Student: The target is a Micromonospora cyclase/dehydrase, and the site is an exposed sheet where greasy side chains lie among charged ones. How can a binder cover the former while giving the latter polar partners?

The target sequence is: MILVERSAHVMAPVEAVWEVVQRAEQLPAWLAGVRAAEVLSGEGFGRRQLVQAGRGSAHEAEVIAYQEPTLIGWRERAKGAGARAEARTEIYVQLTADEEEGGTIVRLIVVRWPAGPVKAALLRLGLRRVGADLEDSLARLTDLAAVG

The starting minibinder, 67 residues long, is: DKETLMYQAYFISQAEKAAKAKNDGGFGVYLSIYKSFLEEGGKDPELTKKYEALLKYFDKRFAEKAQ

A model of the two together, with the target as the first chain:
């Protein structure tokens, strides 16, 4: 299992940030590497969505954590089988109101479950790139939310 | 394996810290990650016992906030 986490302070109310981060159709606007996303069915916990990351094929994903307005997380379906399977990916967005300075502290977490030790080693070699993508996503989210 | 147990222990520790700080979002994140770990076949009796205690605390705290 591989985990990368970044956080940022966004000068917008928790509710305003929530309306961006919880909507699948908004993911391409801020989440690095997402080209397109759409809801397939459902709302909140158990919502299914299609997410196309980069130039790869789209993945079906399911919302596996949901607590409005502070937490959303979804799990992307891994493709392939056995030792050649993709790493299963989970993404979590956690919002905390900054009562003292105002705005919202946003934590963005990516968790990957590689199919075996070789793929785990390859993912560890890419950790800086994943971290940079999370920082870029938080910067885009900050810009998107700060207009309000 | 040893790395998996290290991450499992780390997540339980982070969930305990979030519970003490009353950080419900952070608490929920780490419990969700640990639940996913169990689904991948990772099991340790001591850590599973801690997870279940934390889950009871989370359910109780969620019920309090829903009032």
């Amino acid at each position: 299992m591989i985990l990368v986490e970044r956080s940022a302070h966004v000068m917008a109310p928790v509710e305003a940030v929530w309306e961006v981060v919880q909507r699948a159709e908004q993911l391409p606007a801020w989440l690095a590497g997402v080209r397109a996303a759409e809801v397939l069915s459902g709302e909140g916990f158990g919502r299914r969505q299609l997410v196309q990351a980069g130039r790869g094929s789209a993945h079906e994903a399911e919302v596996i954590a949901y607590q409005e307005p502070t937490l959303i997380g979804w799990r992307e379906r891994a493709k392939g089988a056995g030792a050649r399977a993709e790493a299963r990916t989970e993404i979590y967005v956690q919002l905390t109101a900054d009562e003292e300075e105002g705005g919202t502290i946003v934590r963005l977490i990516v968790v990957r479950w590689p199919a075996g030790p070789v793929k785990a080693a390859l993912l560890r070699l890419g950790l800086r790139r994943v971290g940079a993508d999370l920082e870029d996503s938080l910067a885009r989210l900050t810009d998107l939310a700060a207009v309000g | 394996d040893k790395e998996t147990l290290m991450y499992q222990a780390y997540f339980i520790s982070q969930a305990e810290k979030a519970a003490k700080a009353k950080n419900d979002g952070g608490f929920g994140v780490y419990l969700s990650i640990y639940k996913s770990f169990l689904e991948e076949g990772g099991k340790d009796p001591e850590l599973t016992k801690k997870y279940e205690a934390l889950l009871k605390y989370f359910d109780k705290r969620f019920a309090e906030k829903a009032q």

Tutor: We can compare variants step by step. All structures and outcomes here are computed predictions, untested by experiment.

Student: Edits always refer to the binder. After V29->A, in helix 2, does it attach better than before?

Tutor: Yes, it is predicted to attach far better, and this becomes the running best. Valine lies against target L71 and Y92. Alanine keeps the Y92 contact and adds a backbone hydrogen bond to target Q94, while binder G26 and T4 gain hydrogen bonds to target R107 and M1, respectively. The smaller side chain may let the helix settle closer to the sheet.

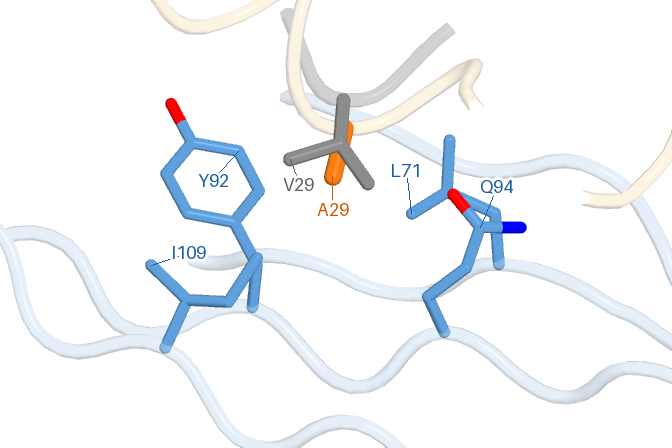
V29->A near target L71, Y92 and Q94, with the old side chain gray, the new one orange and target residues blue. Each close-up shows one of several predicted models, with close polar atoms joined by dashes; the text counts only contacts that most of the models share.

Student: Which binds more tightly, the I33->K variant or the running best?

Tutor: The running best, by a wide predicted margin. I33, on helix 2, rests against target Y92 and V111, whereas the lysine variant cannot be placed reliably. Burying a charge on that nonpolar patch is probably costly.

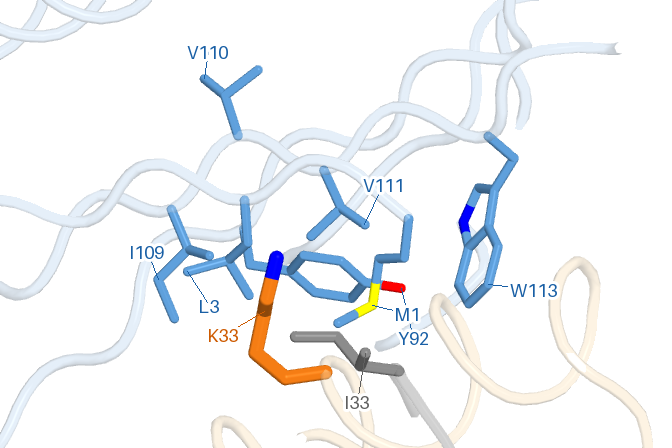
I33->K overlaid on the earlier pose, near target L3, Y92 and V111.

Student: Would F62->M, in helix 3, compromise the binder's hold?

Tutor: Yes, the prediction is a much poorer hold. Phenylalanine leans on target Q67, which methionine only grazes. The binder shifts and, although its A29 gains packing against target Q94, its T4 and G26 lose their new hydrogen bonds. The cost may come from that wider movement.

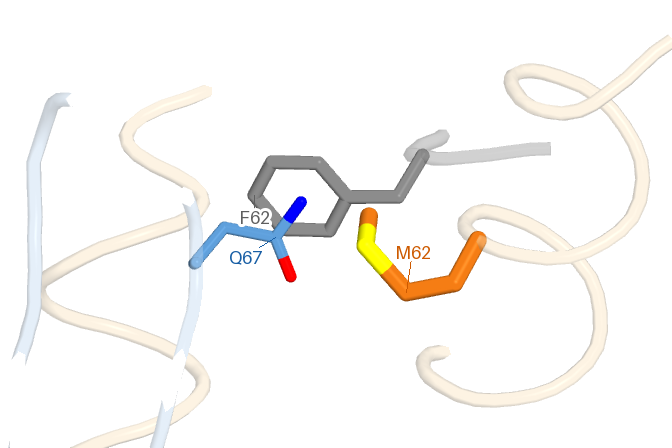
F62->M beside target Q67.

Student: Do Y7->I and Y30->E together weaken or strengthen the association?

Tutor: They greatly weaken the modelled association, leaving its geometry uncertain. Y7, on helix 1, had covered target M1, and Y30, on helix 2, had hydrogen-bonded to target E5 and R107. Glutamate might be repelled by E5, but the two edits' effects cannot be separated.

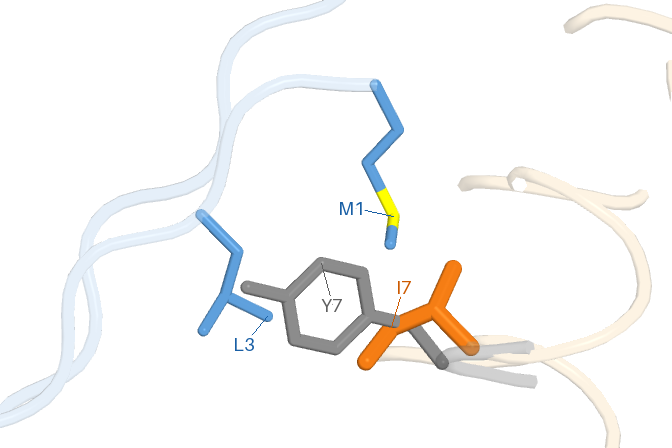
Y7->I overlaid on the earlier pose, near target M1 and L3.

Student: Tell me plainly whether G26->L helps or harms binding.

Tutor: It harms predicted binding badly. G26, early in helix 2, makes a backbone hydrogen bond to target R107, and with leucine no dependable arrangement emerges. The extra bulk may be hard to accommodate as this design sits.

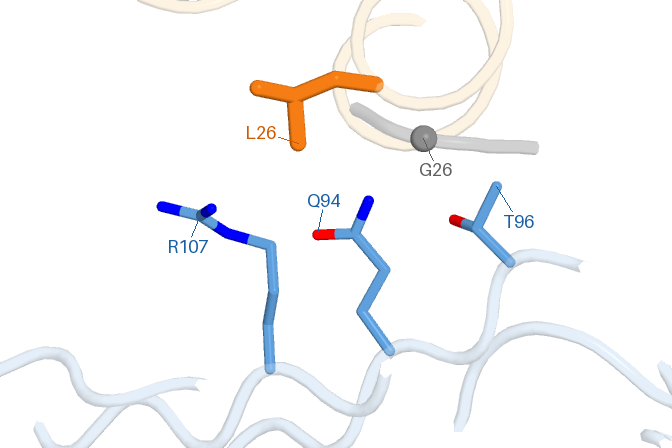
G26->L near target Q94, T96 and R107.

Student: How should G26->L with F58->H rank against the running best?

Tutor: Far below it in computed binding, again without a trustworthy placement. F58, on helix 3, has no consistent target contact. Leucine alone already produces a large drop, so we learn only that histidine does not rescue it.

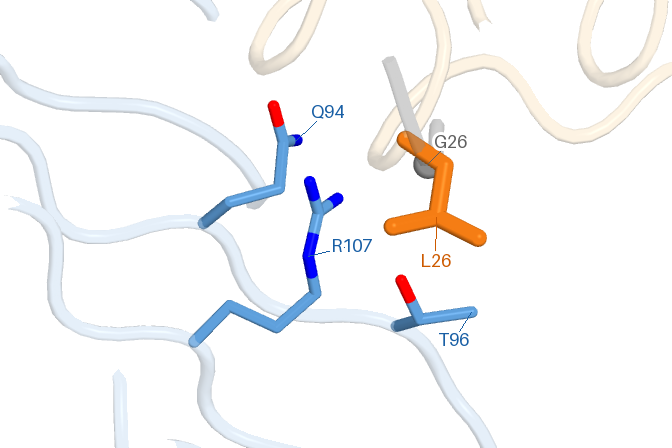
G26->L overlaid on the earlier pose, near target Q94, T96 and R107.

Student: After Q8->A, F11->V and G26->L, does the binder attach better?

Tutor: Yes, far better in the prediction, and all three edits carry forward. L26 now lies against target Q94, while binder G28 and A29 give up their backbone bonds to it. On helix 1, Q8 had only brushed target M1 and W113, and F11 had pressed on target L3; their replacements make just glancing contact. Binder Y7 spreads onto target I2 and L3, and binder E3 gains packing against target R124.

Since leucine alone is unfavorable, one or both helix 1 edits must change the balance, perhaps by letting the binder reseat with room for it.

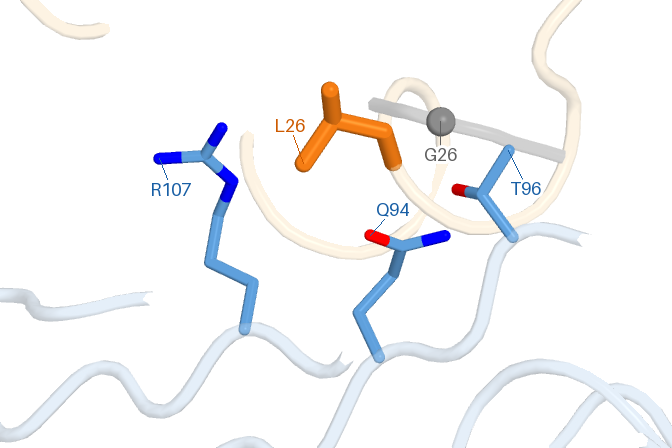
G26->L with target Q94, T96 and R107 around it.

Student: Compare E3->W plus Y7->L with the running best. Which binds more tightly?

Tutor: Neither; the predictions look equivalent, so the running best stays. Tryptophan gives up the salt bridge to target R124, but lies against R124 and L127 and hydrogen-bonds to the target's M1 backbone. Leucine covers target M1, I2 and L3 as tyrosine does. The new contacts may offset the lost charge pair.

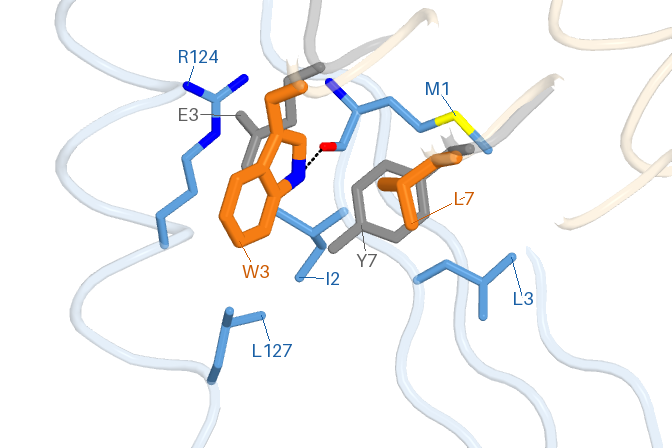
E3->W and Y7->L near target M1, I2, L3, R124 and L127.

Student: Would I33->L, S36->I and E40->F compromise the hold?

Tutor: Yes, they are expected to compromise it severely, with no clear binding position. Along helix 2, I33 fits among target L3, Y92, I109 and V111, S36 hydrogen-bonds to target R75 and E90, and E40 pairs with target R88. Nonpolar replacements could leave those charges without partners, and leucine branches differently from isoleucine. No single edit can be blamed.

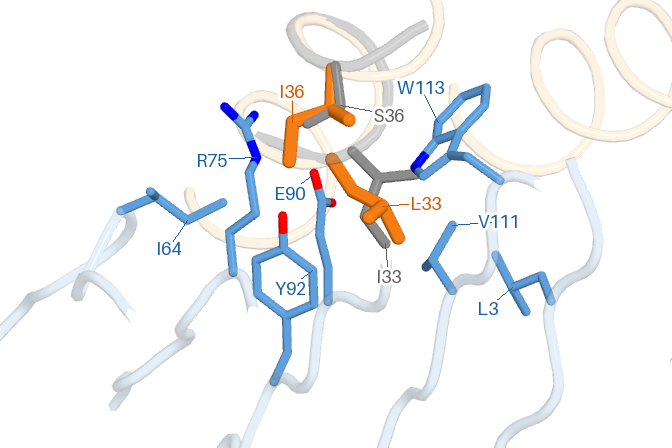
I33->L and S36->I overlaid on the earlier pose, near target R75, E90, Y92 and V111.

Student: Does V11->E with L26->G weaken or strengthen the association?

Tutor: It weakens the predicted association sharply. Glycine trades leucine's packing against target Q94 for a backbone hydrogen bond, and glutamate sits at the fringe of target L3. Binder Y7 loses target I2, and binder Y10 loses its hydrogen bond to target E5. Lost packing, a charge near a greasy patch, or both could be responsible.

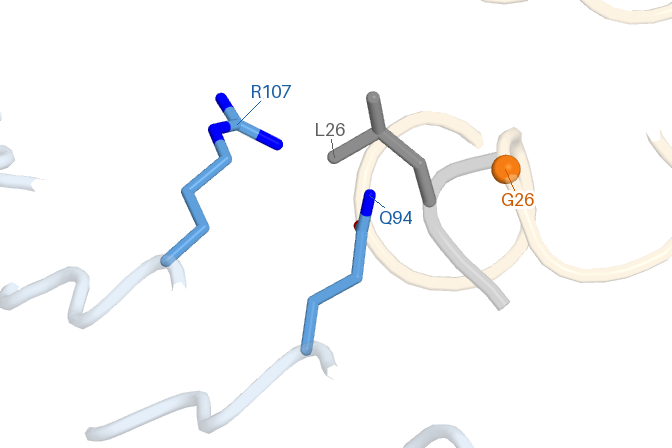
L26->G near target Q94 and R107.

Student: Do T4->I, Y7->R and Y30->F help or harm?

Tutor: They do great harm to modelled binding, and the binder's placement becomes unreliable. T4 had hydrogen-bonded to the target's M1 backbone, and Y30 to target E5; both replacements lack a hydroxyl. Arginine also brings charge to where Y7 covers target M1, I2 and L3. Any of these could matter.

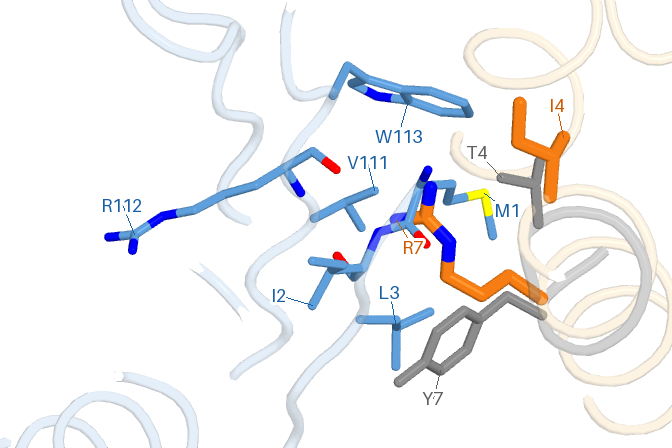
T4->I and Y7->R overlaid on the earlier pose, near target M1, I2 and L3.

Student: Where does E40->D rank against the running best?

Tutor: About level in predicted binding, and it is not kept. Aspartate preserves the salt bridge to target R88 and the contact with target W113, suggesting that a shorter acid can do the same job.

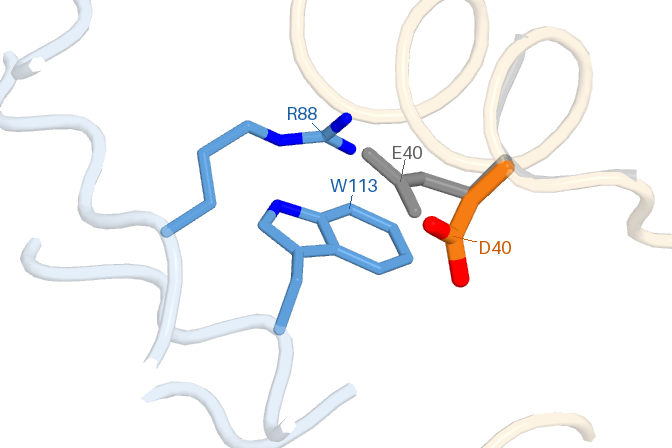
E40->D beside target R88 and W113.

Student: After G25->Y and F37->V, both in helix 2, is attachment better?

Tutor: No, computed attachment is far worse, with no convincing fit. G25 had offered a backbone hydrogen bond to target Q67, and F37 had rested on target W113. Tyrosine may crowd the sheet, or valine may cover too little of the tryptophan; this step cannot distinguish them.

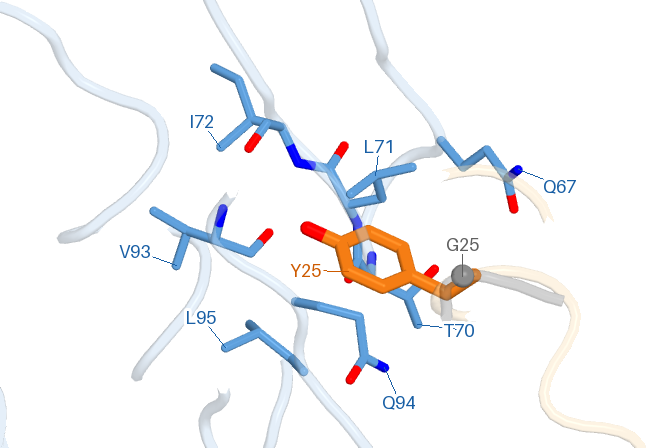
G25->Y overlaid on the earlier pose, near target Q67, T70, L71 and Q94.

Student: Which binds more tightly, the L26->M variant or the running best?

Tutor: They are predicted to bind about equally, so leucine stays. Methionine lies against target Q94 too, as one might expect of a flexible nonpolar side chain of similar size.

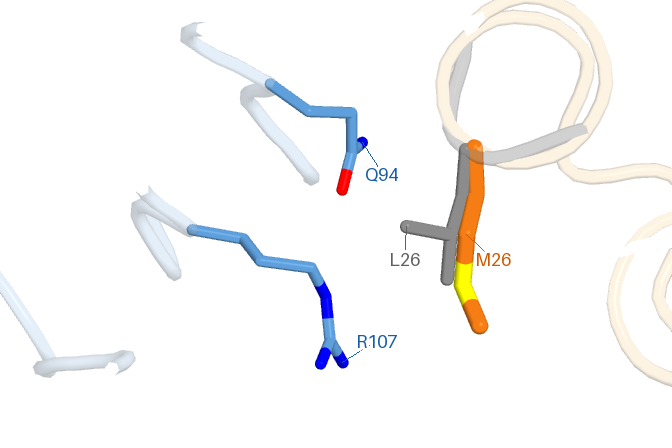
L26->M near target Q94 and R107.

Student: Would D24->L with F62->M compromise the hold?

Tutor: Unlikely; the hold is predicted to tighten, and this becomes the running best. Position 24, at the start of helix 2, keeps its backbone hydrogen bond to target Q67. F62 has no steady target contact in the preceding design, whereas M62 settles against Q67. That contact may help, but F62->M alone is unfavorable in an earlier background, and neither edit is isolated here.

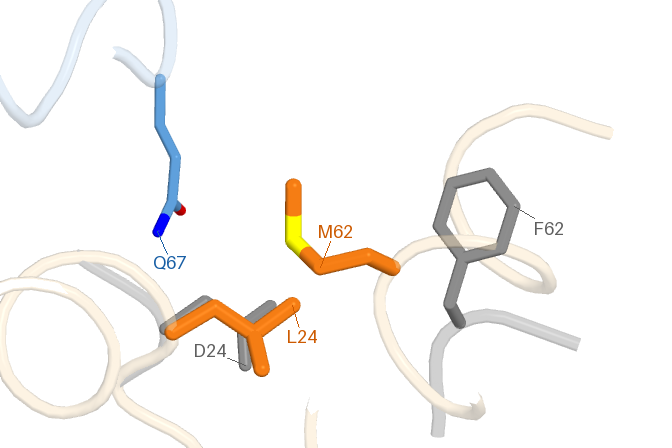
D24->L and F62->M beside target Q67.

Student: Does L26->P weaken or strengthen the association?

Tutor: It greatly weakens the computed association. Proline only skims target Q94, T96 and R107. Binder G25 and A29 gain backbone bonds to Q94, but binder N23 loses its hydrogen bond to T96, and binder L24 and G25 lose theirs to target Q67. Proline's rigid ring and missing amide hydrogen may reshape the start of helix 2.

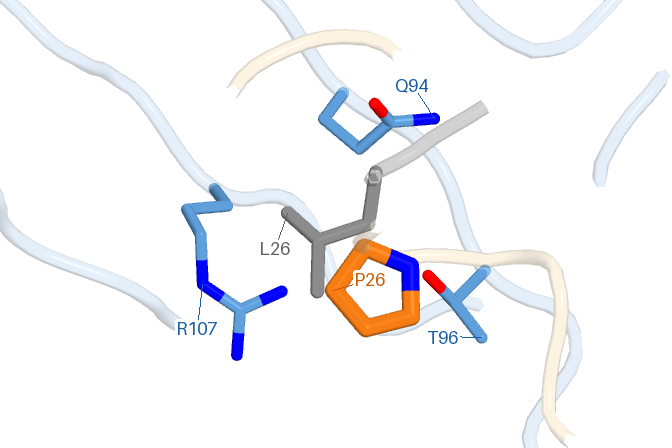
L26->P near target Q94, T96 and R107.

Student: Which design is best overall?

Tutor: The one carrying Q8->A, F11->V, D24->L, G26->L, V29->A and F62->M. It is predicted to bind far better than the start, with a confidently modelled interface.

Its sequence is: DKETLMYAAYVISQAEKAAKAKNLGLFGAYLSIYKSFLEEGGKDPELTKKYEALLKYFDKRMAEKAQ

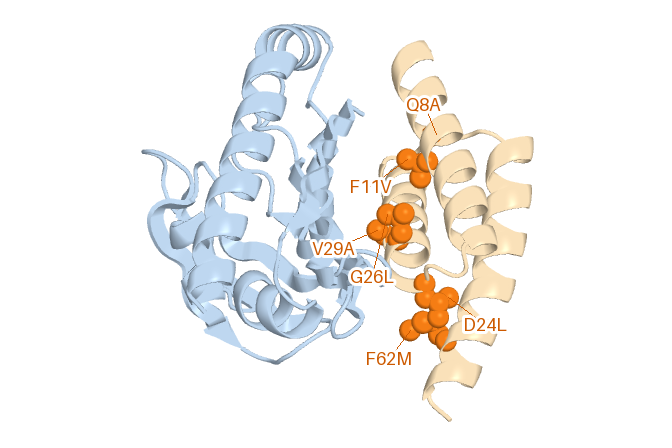
The final complex, with the target pale blue, the binder pale orange and side chains that differ from the start as orange spheres.

Student: What does this target want from a binder?

Tutor: The predictions favor a nonpolar center with polar partners around it. On helix 2, that means a small residue at 29 and isoleucine at 33, against target L3, Y92, I109 and V111. Around them, binder Y30 bonds to target E5, binder S36 to target R75 and E90, and binder E39 to target R75, while either acid at 40 pairs with target R88.

On helix 1, they favor tyrosine, or possibly leucine, at 7 over the target's first residues, with T4 bonding to the target backbone. Leucine or methionine at 26 suits target Q94 when binder positions 8 and 11 are small, and binder L24 with M62 suits target Q67 in that setting.

They disfavor lysine at 33, proline at 26, and leucine at 26 without the helix 1 edits. Combined edits also caution, less specifically, against charge at 7 or 11, bulk at 25, and removing the polar partners of the target's charged residues.